Side-chain changes in a minibinder against a Streptomyces ADF-H domain protein

The site on this ADF-H domain-containing protein from Streptomyces posed a problem of mixed chemistry. Its strands, loops and helices placed leucines and exposed backbone close to acidic side chains, so a partner had to cover nonpolar surface without stranding polar groups away from water. The mutants of a 69-residue minibinder described here were each compared with the best design so far. All structures and effects on binding were computed, and none was tested by experiment.

Target sequence: MSSGIDVDSSSVRAFLELKSRREVNTVIYLIDDTSDAVVPGLHGNLTLDELQQALPADEPRLIVYDLTFAAADGARRKEIVLIEWMPGAAVPRARAAYAAASTALRGTLDEIHVRIPATELSELEYRHLVARAV

Starting binder sequence: HPKEALIVIRRKGTIVTYELYLNGVLALPVTVDAKKPPSARDAENFMQRIARRLHEVYKYTVSVEGINE

In silico complex, binder last:
């Protein structure tokens, strides 16, 4: 096992609620300090504005978001993205831990092809996310 | 025209679901496992921010109700 953060099996189960069951569009993941593992936290159906309200101003989070958008050709597209919330107010140790957690999560949750780092809430607006997802 | 927002906090074991009703219509269910303190804090902060915006910006009267299952 590397020096990294483990991914708890509950994180995979929460992802399947989003990917397979399509019951939620958002899972917010965090590192559980007790186990040093990535675990799911808040999950549900959130607009991008609501997602912005759910994020702490000074702590990182990892968000799996099922983004639905209109492609340039007018077709409705869906893309599951991993948003790395790394606010400027987060301490360097937390940012480093969440970078490792992001790698572990992406390695465990197959079929996440889009990674979107964000340091400011404005980067979570629809137009910015869509630009990164195509 | 009355603007009433009701936040229902449903607890079943360690699982907490927050439901927002705007004038009786369900608008926003989110779920968290409250066994994990940072997750519980995120959910509480989220709901507080939503409630504050509803009250201060959109002029809703906001109330909160807890249900244990």

In the starting model, the binder met the target with its third strand, its first helix and the loop between them. The strand ran beside target Leu42 and His43, while the helix reached from target Leu30 across to Asp49 and Gln53.

1. The p.Phe46Tyr mutation, applied to the starting design, yielded a looser predicted binder. Phe46, in the binder's first helix, had nestled among target Leu42, Glu50, Gln53 and Ala54, whereas the mutant could not be placed reliably on the target. The added hydroxyl may have lacked room or a hydrogen-bonding partner, although no dependable structure was available to check this. Phenylalanine was kept.

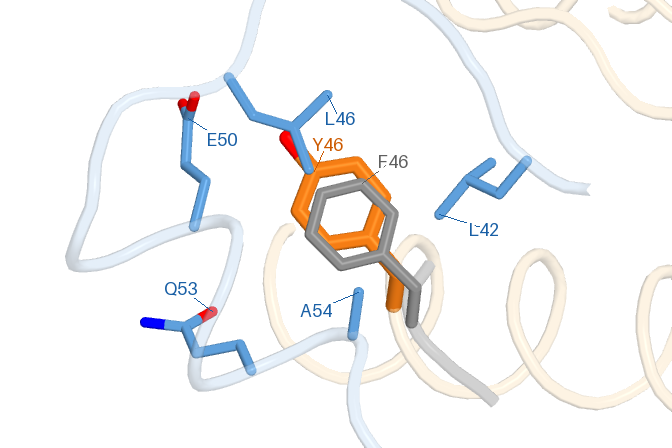
The p.Phe46Tyr site, with the old side chain in gray, the new one in orange, and target Leu42, Leu46, Glu50, Gln53 and Ala54 in blue. Only one of the repeated predictions is pictured each time, with dashes for its possible hydrogen bonds; the text goes by what most predictions agree on, which may be fewer bonds.

2. For p.Arg53Lys, computed binding was on par with that of the starting design. Either side chain at this position in the binder's helix formed a salt bridge with target Asp49, and binder Arg49 now also leaned against target Gln53. A positive charge on a long arm appeared to be sufficient here. Arginine stayed.

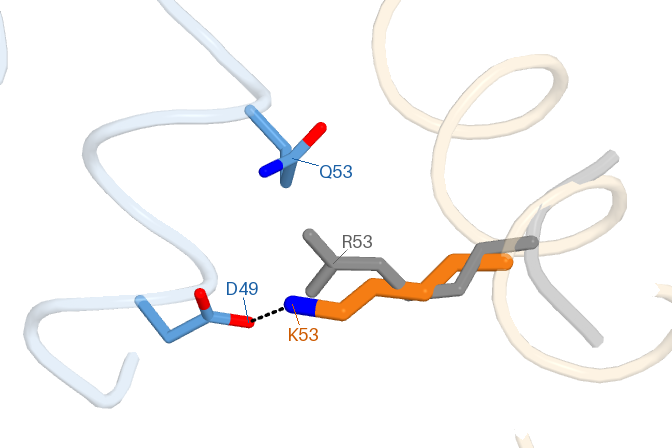
The p.Arg53Lys mutation with target Asp49 and Gln53.

3. The p.Pro29Lys mutant was predicted to engage the target far more strongly than the starting design did. In the binder's third strand, proline had only grazed target Gly44 and Asn45, and lysine made similarly faint contact with these and His43. Elsewhere, binder Lys36 gained contact with target Asp32, binder Val30 left target Leu46, and binder Arg49 lost its hydrogen bond to the backbone of target Leu55. These shifts did not explain so large a gain. Proline lacks an amide hydrogen and restricts the backbone, so its removal may have allowed a more regular strand, and a positive charge may also have suited this acidic target. The mutation was carried forward.

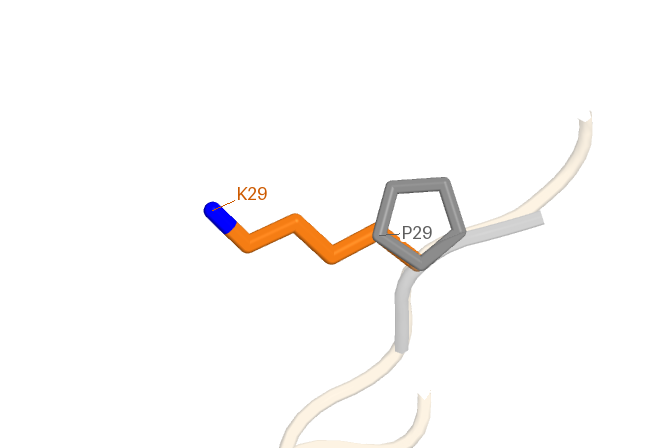
The p.Pro29Lys site, with no target residue near enough to be drawn.

4. Introducing p.Arg49Met gave a looser modelled binder than the best design so far. From the binder's helix, arginine had lain against target Gln53 and donated a hydrogen bond to its backbone. Methionine could not make that bond and hardly reached the residue, so the cost probably came from giving up the polar contact without keeping close packing. Arg49 was retained.

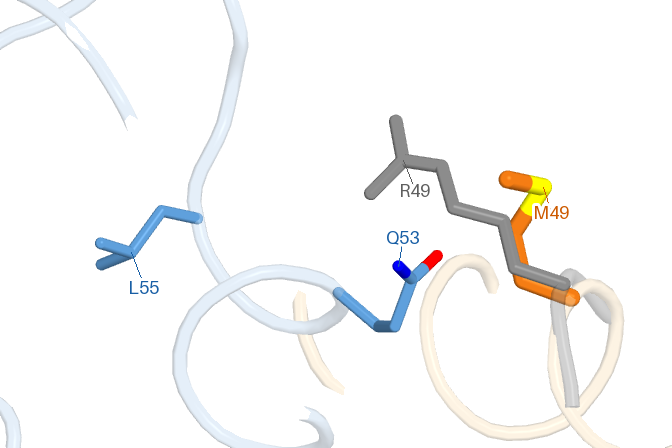
The p.Arg49Met mutation with target Gln53 and Leu55.

5. With p.Lys36Phe, predicted binding was stronger than that of the best design so far. Lysine in this binder loop had touched target Val39 and formed a salt bridge with Asp32. Phenylalanine gave up the ion pair and spread over target Asp8, Ser10, Val39 and Pro40, suggesting that a ring made better use of the nonpolar surface around Val39. Binder Pro38 also reached target Asp32, and binder Ser39 gained a hydrogen bond to the backbone of target Pro40. Against that, binder Val32 left target Leu42 and binder Lys35 approached the like charge of target Arg13. Phe36 was carried forward with Lys29.

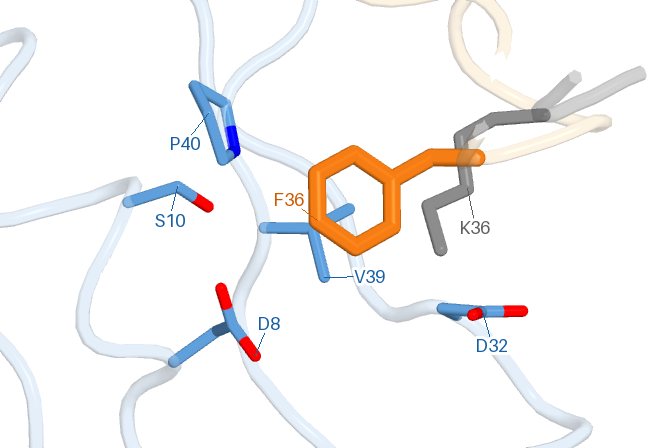
The p.Lys36Phe mutation with target Asp8, Ser10, Asp32, Val39 and Pro40.

6. The p.Ser39Ile mutant engaged the target far less strongly, by prediction, than the best design so far did. Serine, near the start of the binder's helix, had bonded to the backbone of target Pro40. Isoleucine instead pressed against target Leu30, Gly41 and Leu42, while binder Val32 shifted from target Gly41 to Leu42 and binder Phe36 from target Asp8 to Asp32. A branched side chain was probably too bulky where the helix came so close to the target's backbone, despite the new nonpolar contacts. It was not kept.

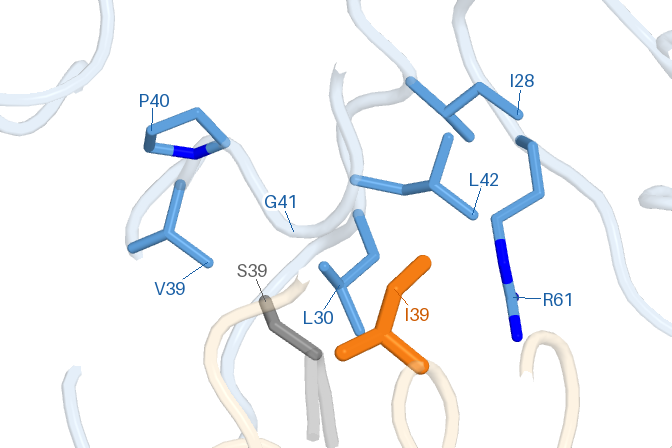
The p.Ser39Ile mutation amid target residues including Leu30, Pro40, Gly41 and Leu42.

7. Together, p.Lys35Ser/p.Ala43Tyr yielded a much looser predicted binder. Serine in the binder's loop removed the like-charge approach to target Arg13 and made no lasting contact. Tyrosine in the helix rested on target Leu42, as alanine had, but binder Phe36 lost target Asp8, Ser10 and Pro40. The large ring may have wedged the surfaces apart, although neither mutation was examined alone. Both were dropped.

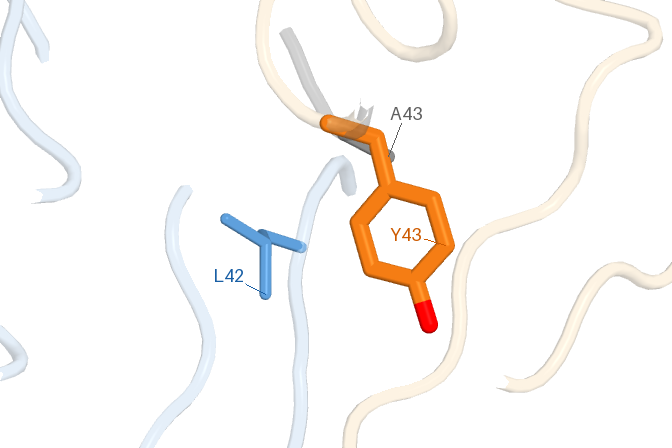
The p.Ala43Tyr mutation with target Leu42.

8. In the case of p.Val32Gly/p.Ile50Val, computed binding was far weaker than that of the best design so far. Val32 in the binder's strand had covered target Gly41, and Ile50 in its helix had met target Gln53. Both smaller replacements only skimmed those partners, and binder Thr31 lost a hydrogen bond to target His43. Reduced packing and a more flexible strand were plausible causes, but their shares could not be separated. Neither mutation was kept.

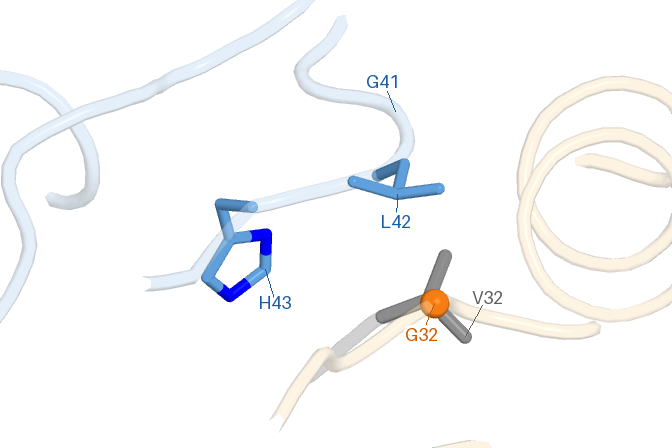
The p.Val32Gly mutation with target Gly41, Leu42 and His43.

9. The p.Lys59Gly mutant was expected to engage the target about as strongly as the best design so far did. Neither residue at this binder loop position made persistent contact with the target, which presumably explained why the side chain and its charge were dispensable. Lys59 was left in place.

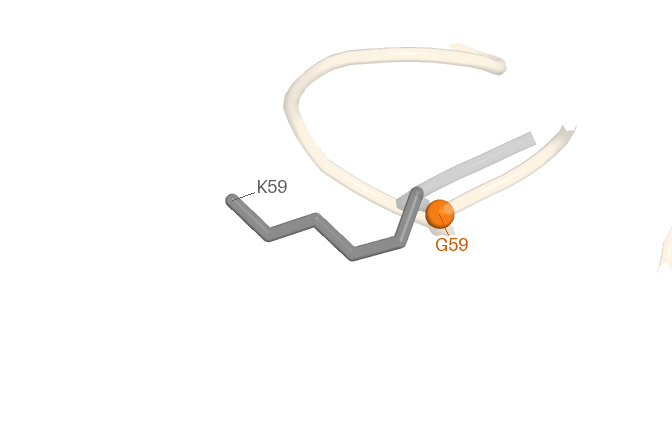
The p.Lys59Gly site, with no target residue within drawing range.

10. Applying p.Leu28Lys produced a looser binder in the prediction. Leucine in the binder's third strand had lightly brushed target Asn45, Leu46 and Glu50. Lysine made a salt bridge with Glu50 and a hydrogen bond to the Asn45 backbone, while other contacts rearranged, with binder Phe36 trading target Asp8 and Ser10 for Asp32. The new bonds did not account for the decline, though they may have failed to repay the cost of stripping water from the charged groups. Leu28 remained.

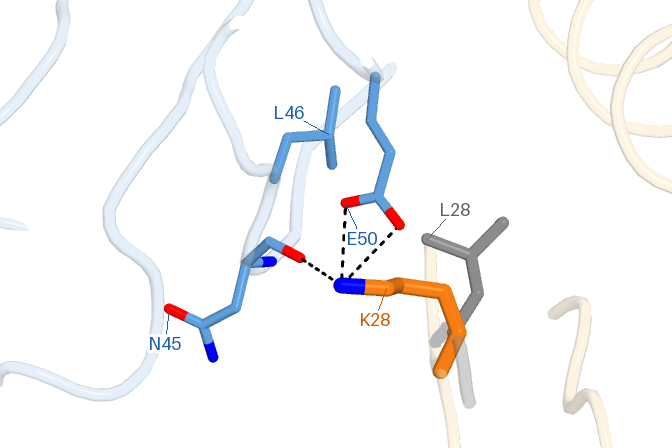
The p.Leu28Lys mutation with target Asn45, Leu46 and Glu50.

11. For p.Val30Leu/p.Ser39Leu, modelled binding was much weaker than that of the best design so far. Binder position 30, in the strand, stayed against target Leu42. At binder position 39, leucine exchanged the hydrogen bond to target Pro40 for contact with target Leu30 and Gly41. The strand pairing also changed, as binder Asp33 gained a backbone bond with target Gly41 and binder Thr31 lost a bond to target His43. The resemblance to p.Ser39Ile pointed to crowding at position 39, without clearing the other mutation. Both were set aside.

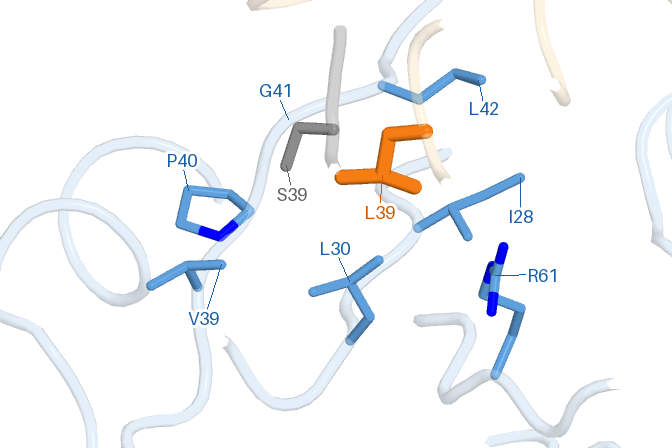
The p.Ser39Leu mutation amid target residues including Leu30, Pro40, Gly41 and Leu42.

12. The p.Lys29Arg mutant was computed to engage the target about as strongly as the best design so far did. Like lysine, arginine at this binder strand position passed lightly by target Gly44 and Asn45, though it no longer brushed His43. Both residues are positive and both supply the backbone amide hydrogen that proline lacks, so the comparison could not distinguish charge from strand geometry. Lys29 was retained.

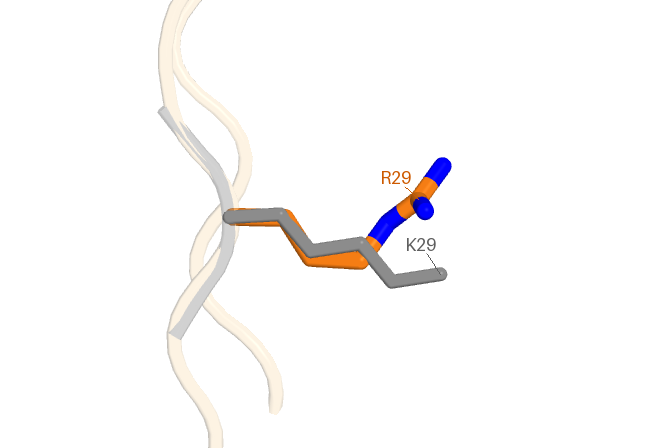
The p.Lys29Arg site, with no target residue close enough to show.

13. The pair p.Thr31Leu/p.Arg49Leu yielded a binder predicted to be roughly equivalent to the best design so far. Leucine at binder position 31 preserved the backbone pairing and packing with target His43, though an additional hydrogen bond disappeared. Leucine at binder position 49 lost the bond to the backbone of target Gln53 but, unlike methionine, stayed snug against that residue. Gln53 also gained a hydrogen bond from binder Arg53 and lost contact with binder Ile50. Retained packing may have sufficed, or one mutation may have offset the other. Neither was adopted.

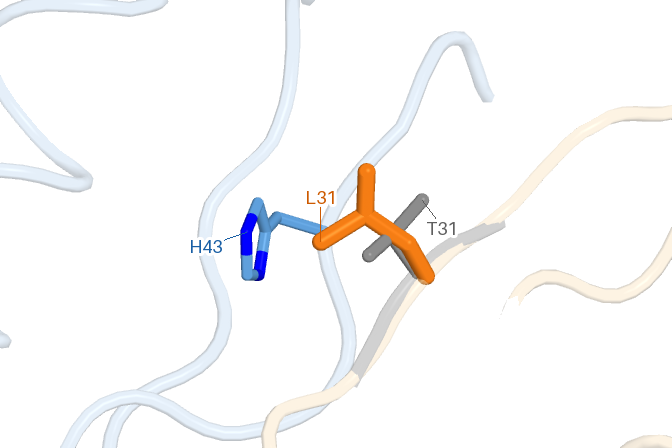
The p.Thr31Leu mutation with target His43.

14. With p.Phe36Asn/p.Ile50Asp, predicted binding fell far below that of the best design so far. Binder Phe36 had covered target Asp8, Ser10, Val39 and Pro40, and binder Ile50 had rested on target Gln53. The mutant gave no trustworthy arrangement of the complex. Losing the loop's ring could have been costly, as could putting a carboxylate on the helix facing target Asp49 and Glu50, but the cause remained unresolved. Both mutations were discarded.

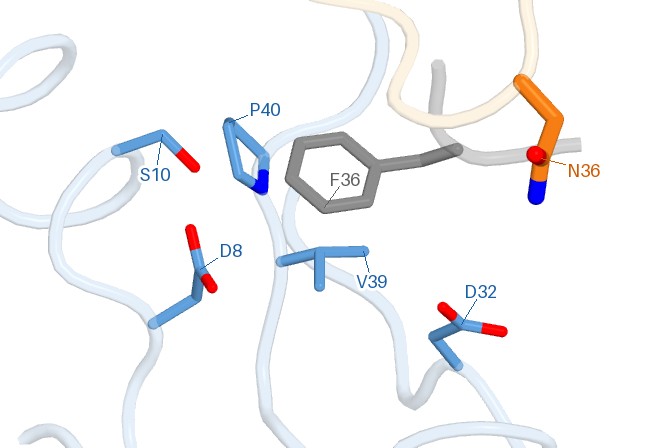
The p.Phe36Asn mutation laid onto the earlier design's pose, with target Asp8, Ser10, Asp32, Val39 and Pro40.

15. The p.Pro38Ile/p.Ser39Ala mutant was predicted to engage the target more strongly than the best design so far did. At the start of the binder's helix, proline had touched target Leu30 and Asp32, and isoleucine now lay against Leu30 and Asp33. Alanine surrendered serine's bond to target Pro40 and settled on Gly41. Binder Val32 regained target Leu42 and binder Arg41 formed a salt bridge with target Glu59, while binder Phe36 left target Asp8 and Ser10 and binder Lys35 moved clear of target Arg13. A small residue beside a larger nonpolar one may have seated the helix better, though neither could be credited alone. Both were carried forward.

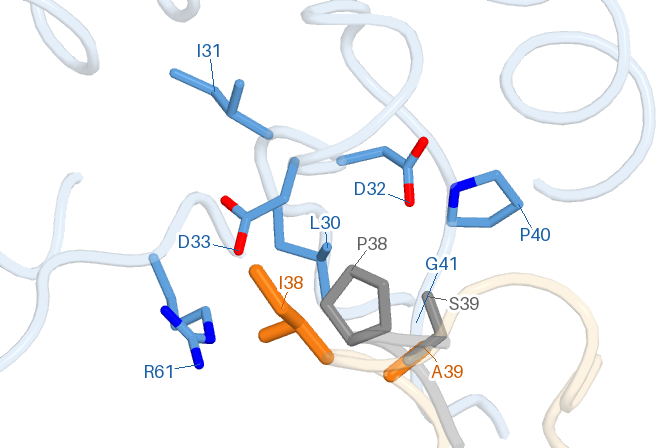
The p.Pro38Ile/p.Ser39Ala mutations amid target residues including Leu30, Asp32, Asp33, Pro40 and Gly41.

16. Adding p.Val25Gly gave a modelled binder about equivalent to the best design so far. Although it belonged to the binder's third strand, this position had no stable target contact with either residue. Glycine usually disfavors a strand, but no clear penalty appeared in predicted binding. Val25 stayed.

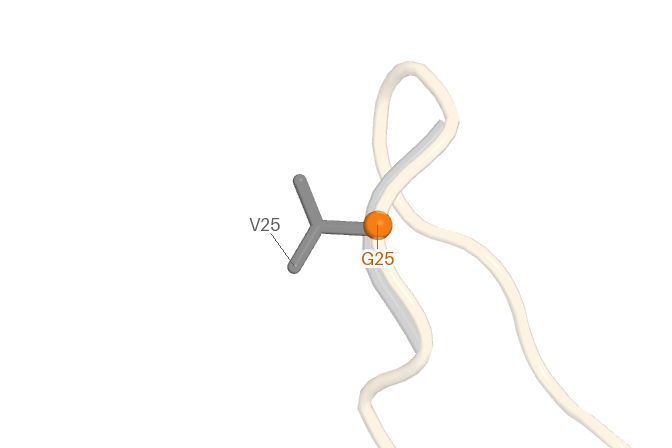
The p.Val25Gly site, with no target residue near enough to appear.

17. For p.Glu44Arg, computed binding was on par with that of the best design so far. Neither side chain at this position in the binder's helix held a contact with the target. Reversing the charge brought no evident benefit, which suggested that simply making the binder more positive was not enough. Glu44 was kept.

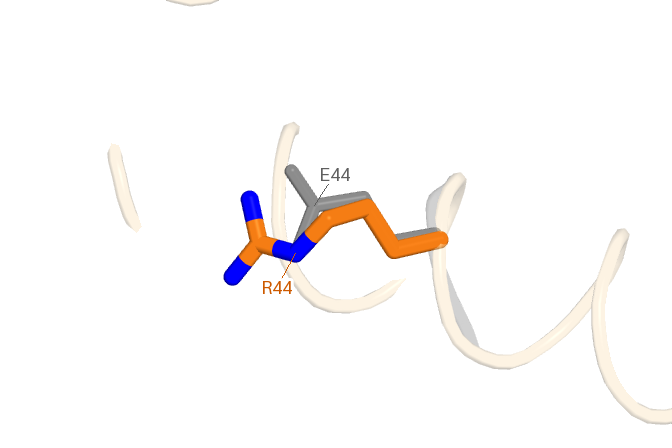
The p.Glu44Arg site, with no target residue close enough to be drawn.

18. The p.Phe36Tyr mutant was expected to engage the target about as strongly as the best design so far did. By this stage the phenylalanine in the binder's loop lay on target Asp32 and Val39, and tyrosine did the same. The ring seemed to be the useful part, and the hydroxyl, poorly tolerated at binder position 46, could presumably reach water here. Phe36 remained.

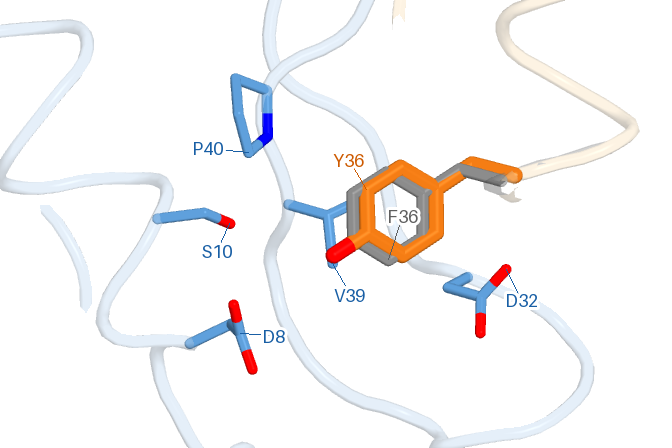
The p.Phe36Tyr mutation with target Asp8, Ser10, Asp32, Val39 and Pro40.

The best design overall was mutant 15, which carried p.Pro29Lys/p.Lys36Phe/p.Pro38Ile/p.Ser39Ala. Its predicted binding was far stronger than that of the starting design, and its interface was modelled with confidence.

Final binder sequence: HPKEALIVIRRKGTIVTYELYLNGVLALKVTVDAKFPIAARDAENFMQRIARRLHEVYKYTVSVEGINE

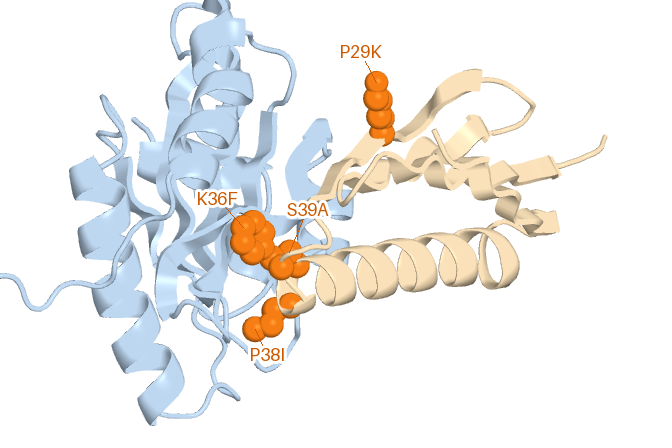
The whole final complex, with the target in pale blue, the binder in pale orange and the side chains that differ from the start as orange spheres.

Against this target, the predictions favored a binder strand paired through the backbone of position 31 with target His43, flanked by valines at 30 and 32 covering target Gly41 and Leu42, with lysine or arginine in place of proline at 29. They favored an aromatic ring at binder position 36 over target Val39 and, as a pair, isoleucine at 38 against target Leu30 and a small residue at 39 against target Gly41. Along the binder's helix, Phe46 occupied the patch between target Leu42 and Ala54, while Arg49 and Ile50 met target Gln53. Salt bridges joined binder Arg41 to target Glu59 and binder Asp42 to target Arg61, though neither position was varied, and either arginine or lysine at binder position 53 served for target Asp49.

The predictions disfavored a bulky side chain at binder position 39, tyrosine at 46, methionine at 49 and lysine at 28. Less certainly, because the mutations came in pairs, they argued against enlarging Ala43, trimming Val32 and Ile50, or putting small polar residues at 36 and 50. Binder positions 25, 44 and 59, which lacked steady contact with the target, tolerated the changes tried and offered no predicted gain.